Recognition of flagellar protein FliT by a helical minibinder

The target, FliT from Alteromonadaceae: MKKNELNHALTPEPLRSINQEIAELLEQEDDGQKYAQLLGLVESRDNIIQSHLNALDGEPRRHFAEQELEVNNRLMEMAQSLLKSAKQDVTQFVRSQAAIKKYK

The starting design, a 76-residue minibinder: MSEEEEEEAIELFKEALKMDVKGQMGLVLGIIIDPEEALEYLKEDFRNFYSEFLPEEIIDEVVEEVFEKVMEEEEQ

The site ran along the helices of FliT. It offered nonpolar side chains such as L39, A65, L69, M76, L83 and V94, interspersed with polar ones such as E43, D46, R61, N72, K84 and K87. The binder met it with its first two helices and a following loop. All structures were computer models, and the effects on binding were predicted from them rather than measured. Each step mutated the template, meaning the best design up to that point.

The first step, A16S in the binder's first helix, left the modelled interaction about as strong as before. Alanine had only grazed the target's Y35, and serine grazed Y35 and L83. The added hydroxyl made no hydrogen bond to the target, and the template was unchanged.

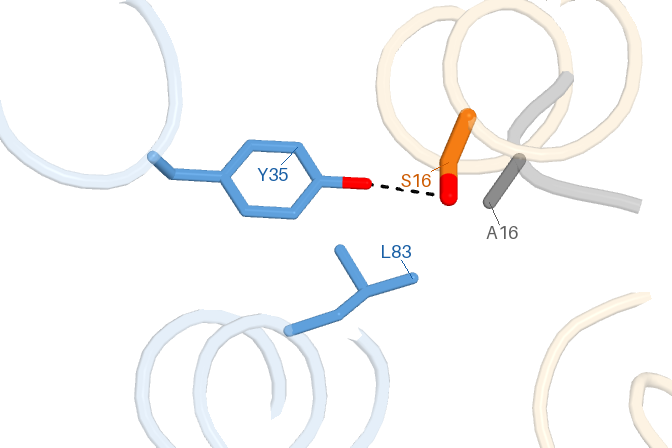
A16S beside target Y35 and L83, with the old side chain in gray, the new one in orange and target residues in blue. Throughout, dashed lines are the polar contacts of just the one model drawn; some don't hold up in repeat predictions, and the text doesn't count them.

L27F+E52Y produced a large predicted loss and was discarded. In the first helix, L27 had nestled among the target's I49, A65, E68, L69 and N72, while E52 in the loop had formed a salt bridge with K84. The mutant could not be placed on the target with confidence. A rigid ring may have been too bulky for the leucine's niche, but the two mutations were not separated.

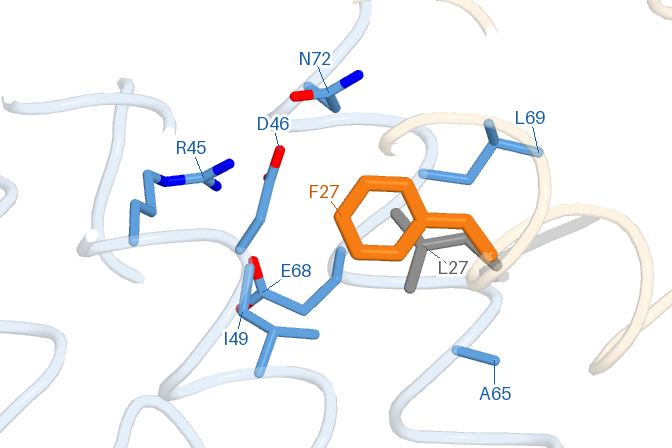
L27F with target I49, A65, E68, L69, N72 and nearby residues.

With Q24G+L27S, both in the first helix, the modelled interaction became much weaker, and the pair was rejected. Q24 had hydrogen-bonded to the target's N72 and N73 and leaned on L69, next to the niche filled by L27. No reliable binding arrangement emerged for the mutant. Shortening both side chains presumably stripped the patch of polar and nonpolar contact together, and glycine may also have loosened the helix.

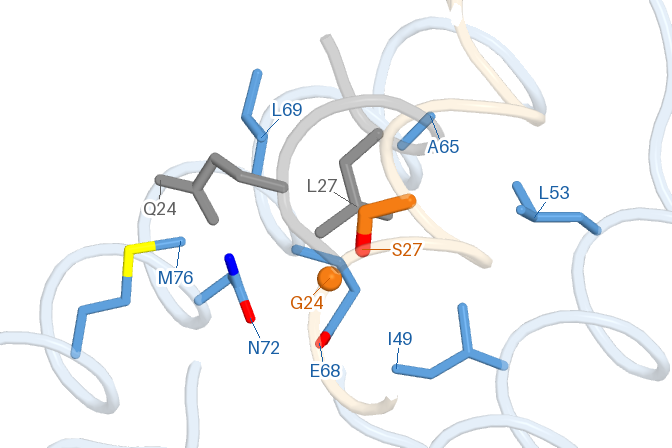
Q24G+L27S facing target residues including I49, A65, L69 and N72.

A16V+G30N, again in the first helix, scored above the template and replaced it. Valine rested against the target's Y35, which alanine had scarcely reached. G30 had only skirted R62 and A65, whereas asparagine lay against R61 and hydrogen-bonded to it. Binder Q24 lost contact with L69, L27 with I49, and I31 gave up its backbone hydrogen bond to R62. Both larger side chains plausibly filled unused space, though neither could be credited alone.

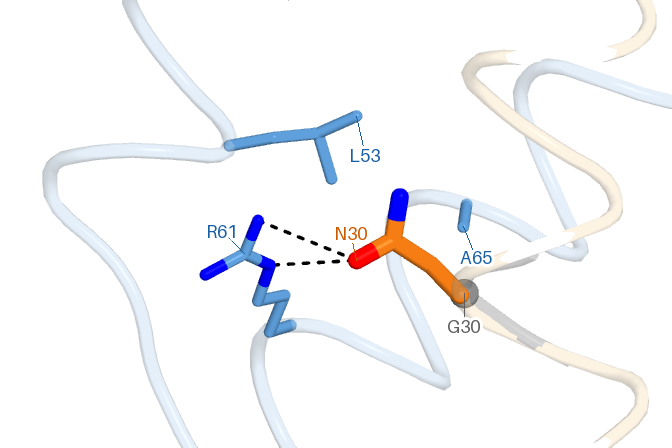
G30N near target L53, R61 and A65.

G23R brought a predicted gain and was carried forward. This first-helix glycine had made only glancing contact with the target's D46 and N72. Arginine stretched along V42 and D46 and formed a salt bridge with E43. Elsewhere, binder F53 traded L83 for Q80, and V16 slipped off Y35. The likely explanation was a long, positive side chain reaching an acidic patch that glycine had left vacant.

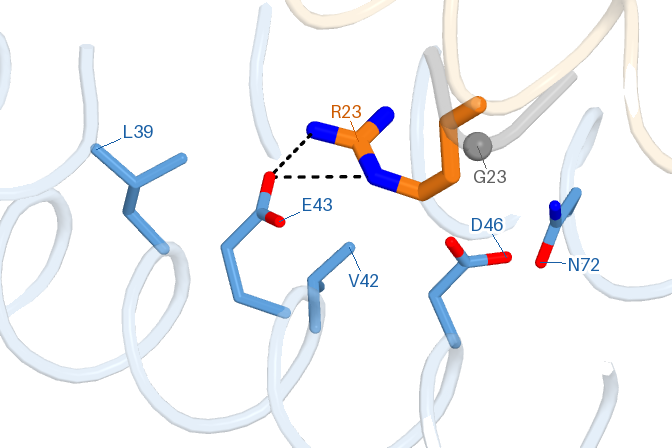
G23R with target V42, E43, D46 and their neighbours.

R23A+N30Q scored below the new template and was dropped. Alanine still touched the target's D46 but lost V42 and the E43 salt bridge. Glutamine lay against R61 and A65 without the asparagine's hydrogen bond. Gains elsewhere, including a salt bridge from binder E5 to R95, did not compensate. Removing the arginine was a plausible cause, given the previous step, although position 30 may have contributed.

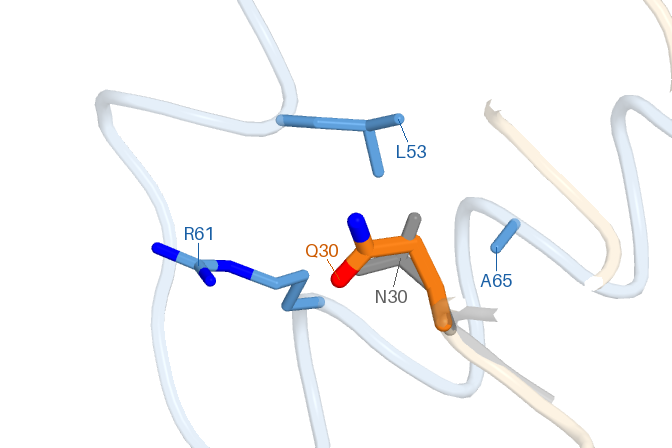
N30Q near target L53, R61 and A65.

E15D+Y41I made little predicted difference, so the template stayed. In the template's model, E15 in the first helix formed a salt bridge with the target's terminal K104, and Y41 in the second helix touched L69. Neither shorter replacement kept a consistent contact. The binder also shifted, parting its L12 from F93 and its N30 from R61. The contacts did not explain why these losses cost so little.

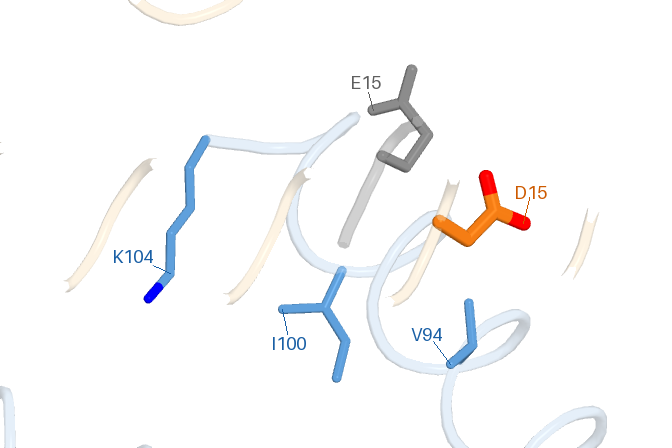
E15D with target V94, I100 and K104.

The modelled interaction grew stronger with F13V+F53M, which became the template. In the first helix, valine kept the contact that F13 had made with the target's K87. In the loop, F53 had lain against Q80 and K84, whereas methionine met L83 and K84 and made a backbone hydrogen bond to K87. New contacts joined binder A9 to K87, V16 to Y35 and Y50 to L83. Exchanging both rings for smaller or more flexible groups may have let this end of the binder settle more closely.

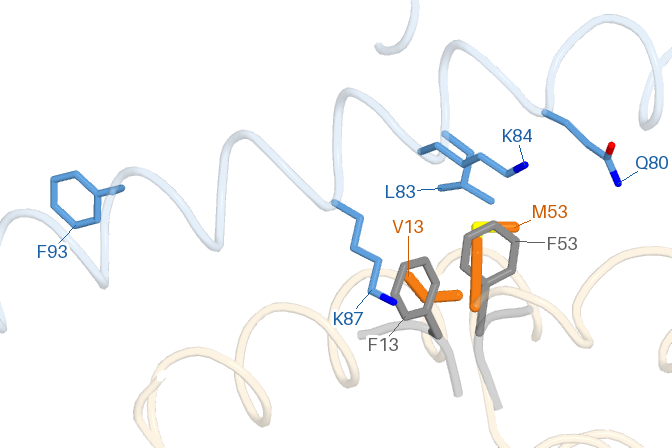
F13V+F53M around target Q80, L83, K84, K87 and F93.

Q24S+D45L scored level with the template and was not kept. Glutamine had hydrogen-bonded to the target's N72 and N73 and touched M76. Serine retained only the N72 bond, and binder R23 gained one to the same residue, perhaps compensating. In the second helix, leucine remained as marginal to N73 and M76 as D45 had been. Binder A9, L12 and V13 also lost contacts around K87 and V90.

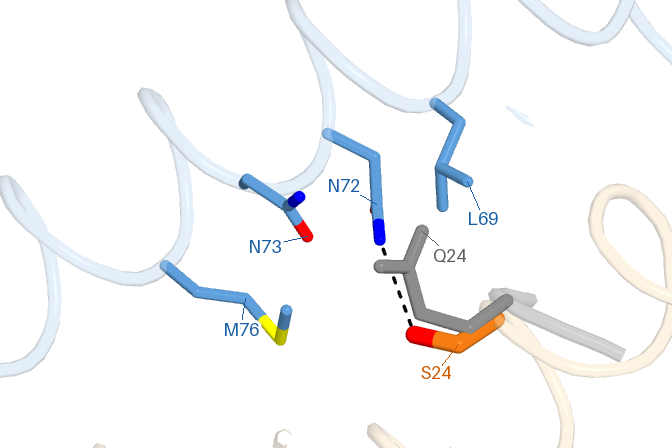
Q24S facing target L69, N72, N73 and M76.

A predicted loss followed L12A+R23K, and both first-helix mutations were set aside. L12 had covered the target's A86 and V90, while alanine sat against V90, T91 and V94. Lysine still lay along V42 and D46 but made no salt bridge to E43, suggesting that positive charge alone did not reproduce arginine's reach and geometry. Binder V13, V16 and F49 also lost contacts, although E8 gained a salt bridge to R95. Either mutation could have been responsible.

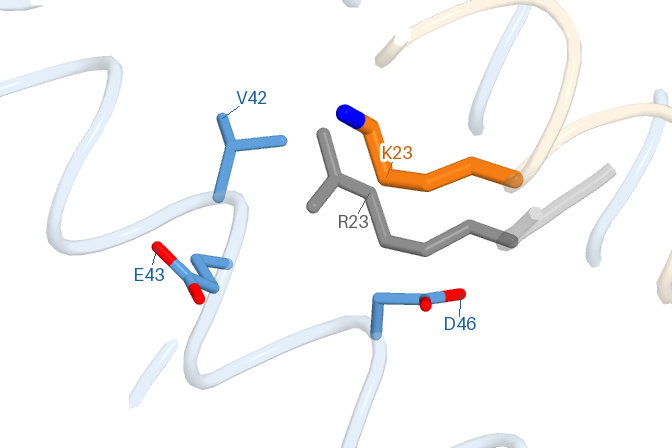
R23K beside target V42, E43 and D46.

L27K+F49E scored far below the template and was rejected. L27 had been lodged among the target's A65, E68, L69 and N72. In the second helix, F49 had spread over N73, M76 and E77, with a backbone hydrogen bond to Q80. The mutant yielded no dependable model of the complex. Charged groups are costly to shield from water, which probably made them poor substitutes at these nonpolar contacts.

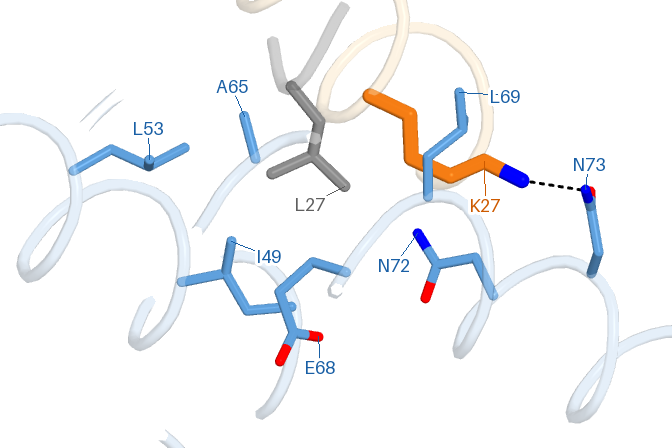
L27K among target residues including A65, E68, L69 and N72.

V13Y+F46Y weakened the modelled interaction, leaving the template in place. Tyrosine at 13 touched the target's L83 instead of K87, and binder M53 lost its backbone hydrogen bond to K87. In the second helix, Y46 met M76 just as F46 had. Returning a ring to position 13 may have undone the closer fit, although a cost from the hydroxyl at 46 could not be excluded.

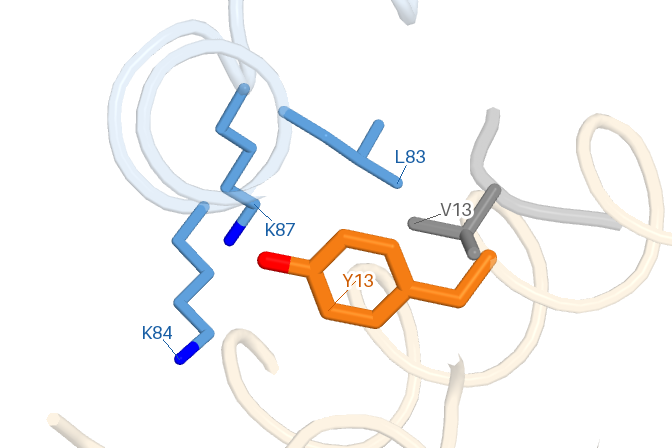
V13Y with target L83, K84 and K87.

N30H gave neither a predicted gain nor a loss and was not adopted. Histidine kept the asparagine's contacts with the target's R61 and A65 but lacked its hydrogen bond to R61. That bond therefore seemed dispensable when the side chain still covered the same surface.

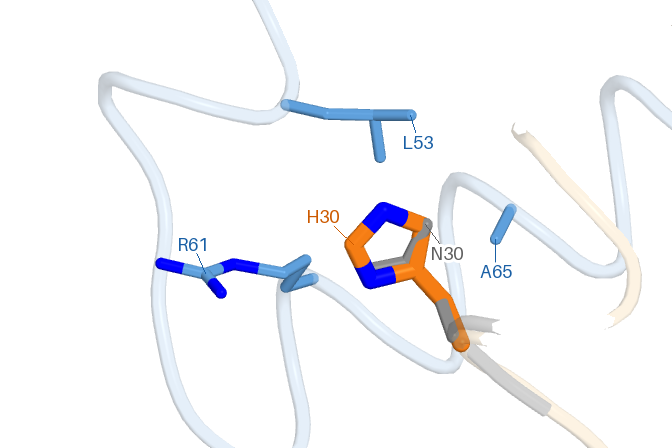
N30H next to target L53, R61 and A65.

E8A, early in the first helix, scored about the same as the template, which was retained. Glutamate had rested on the target's V94, and alanine only brushed V90 and V94. Binder L12 gained contact with K87, while L27 lost A65 and M53 lost its bond to K87. The glutamate appeared to contribute little at this edge of the site.

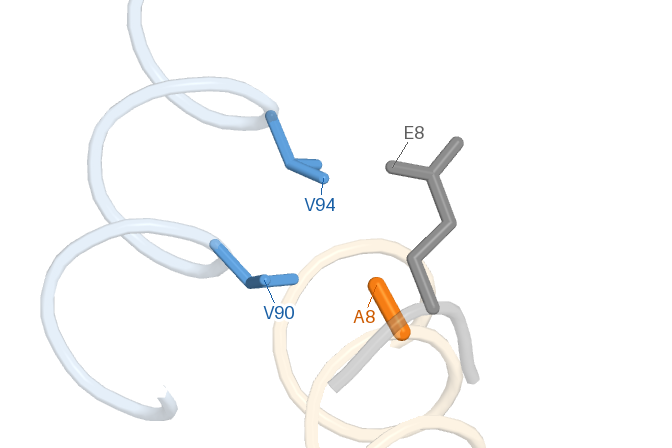
E8A near target V90 and V94.

Under L27E+F49Q the modelled interaction became far weaker, and the pair was discarded. The binder adopted a different position, in which neither new residue held a lasting contact. The leucine's fit around the target's L69 and the phenylalanine's cover of M76 were both gone. Polar replacements again seemed unsuitable, and glutamate may also have been repelled by the target's E68.

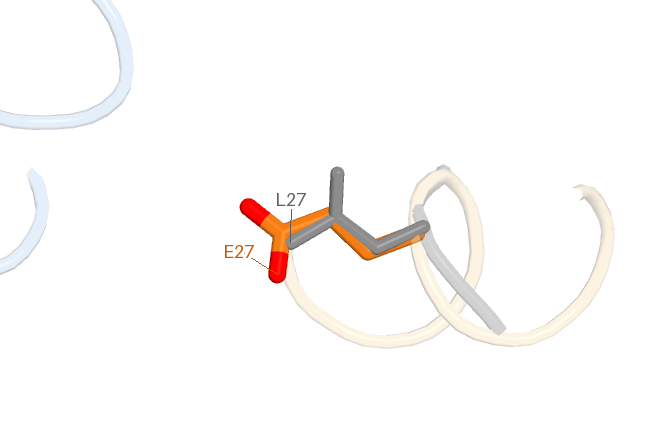
L27E with the earlier binder overlaid on the new pose, where no target residue is near enough to be drawn.

E52Q left the predicted strength essentially unchanged and was not carried forward. The loop glutamate's salt bridge with the target's K84 gave way to a faint contact. The ion pair evidently added little, perhaps because surrounding water competed for both charges.

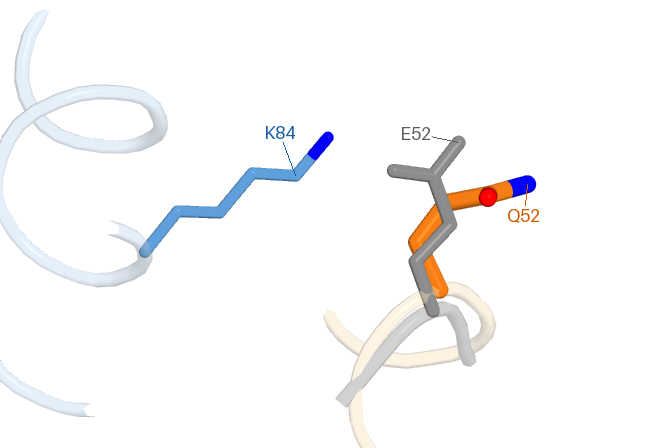
E52Q opposite target K84.

F49Y scored on a par with the template and did not replace it. Tyrosine preserved the contacts with the target's N73, M76 and E77 and the backbone hydrogen bond to Q80. The shared aromatic ring apparently did the work, with the hydroxyl merely tolerated.

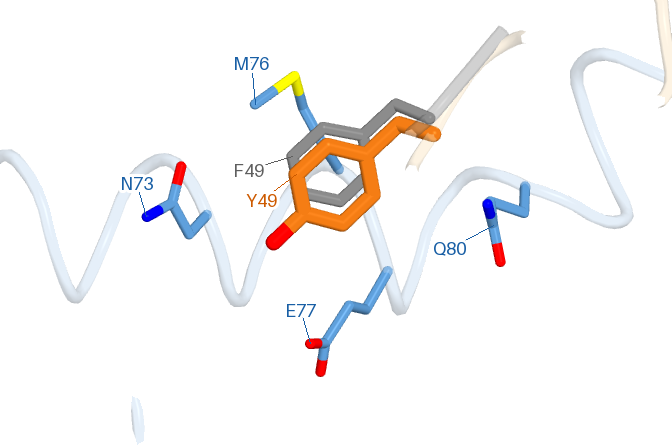
F49Y against target N73, M76, E77 and Q80.

The best design was the template established at the eighth step, carrying F13V+A16V+G23R+G30N+F53M. It scored far above the starting design, and its interface was predicted with confidence.

Its sequence: MSEEEEEEAIELVKEVLKMDVKRQMGLVLNIIIDPEEALEYLKEDFRNFYSEMLPEEIIDEVVEEVFEKVMEEEEQ

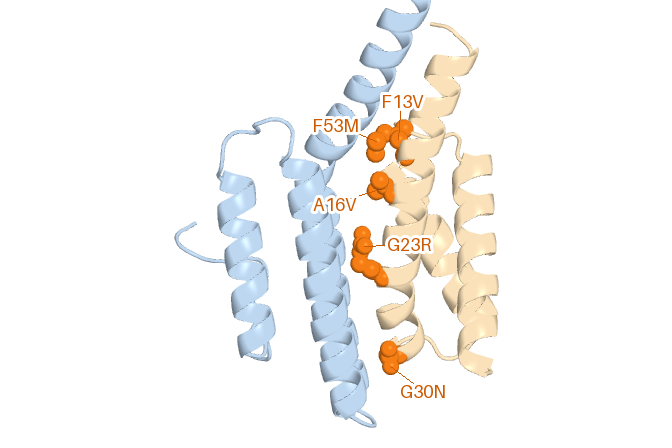
The whole final complex, with the target in pale blue, the binder in pale orange and side chains that differ from the start as orange spheres.

The predictions favored a binder with a nonpolar core of contacts: leucine at 27 beside the target's A65 and L69, supported by V28 and I31, and an aromatic ring at 49 over M76. Arginine at 23, reaching the acidic E43 and D46, was the only gain traced to a single mutation. Valine at 16 with asparagine at 30, and valine at 13 with methionine at 53, were favored as pairs. Binder positions 8 and 52 tolerated loss of charge, and 30 accepted histidine. The changes to avoid were replacing L27 with an aromatic, small polar or charged residue, putting a polar aliphatic side chain at 49, exchanging R23 for alanine or lysine, and returning a ring to 13, though each of these predicted losses came with a second mutation.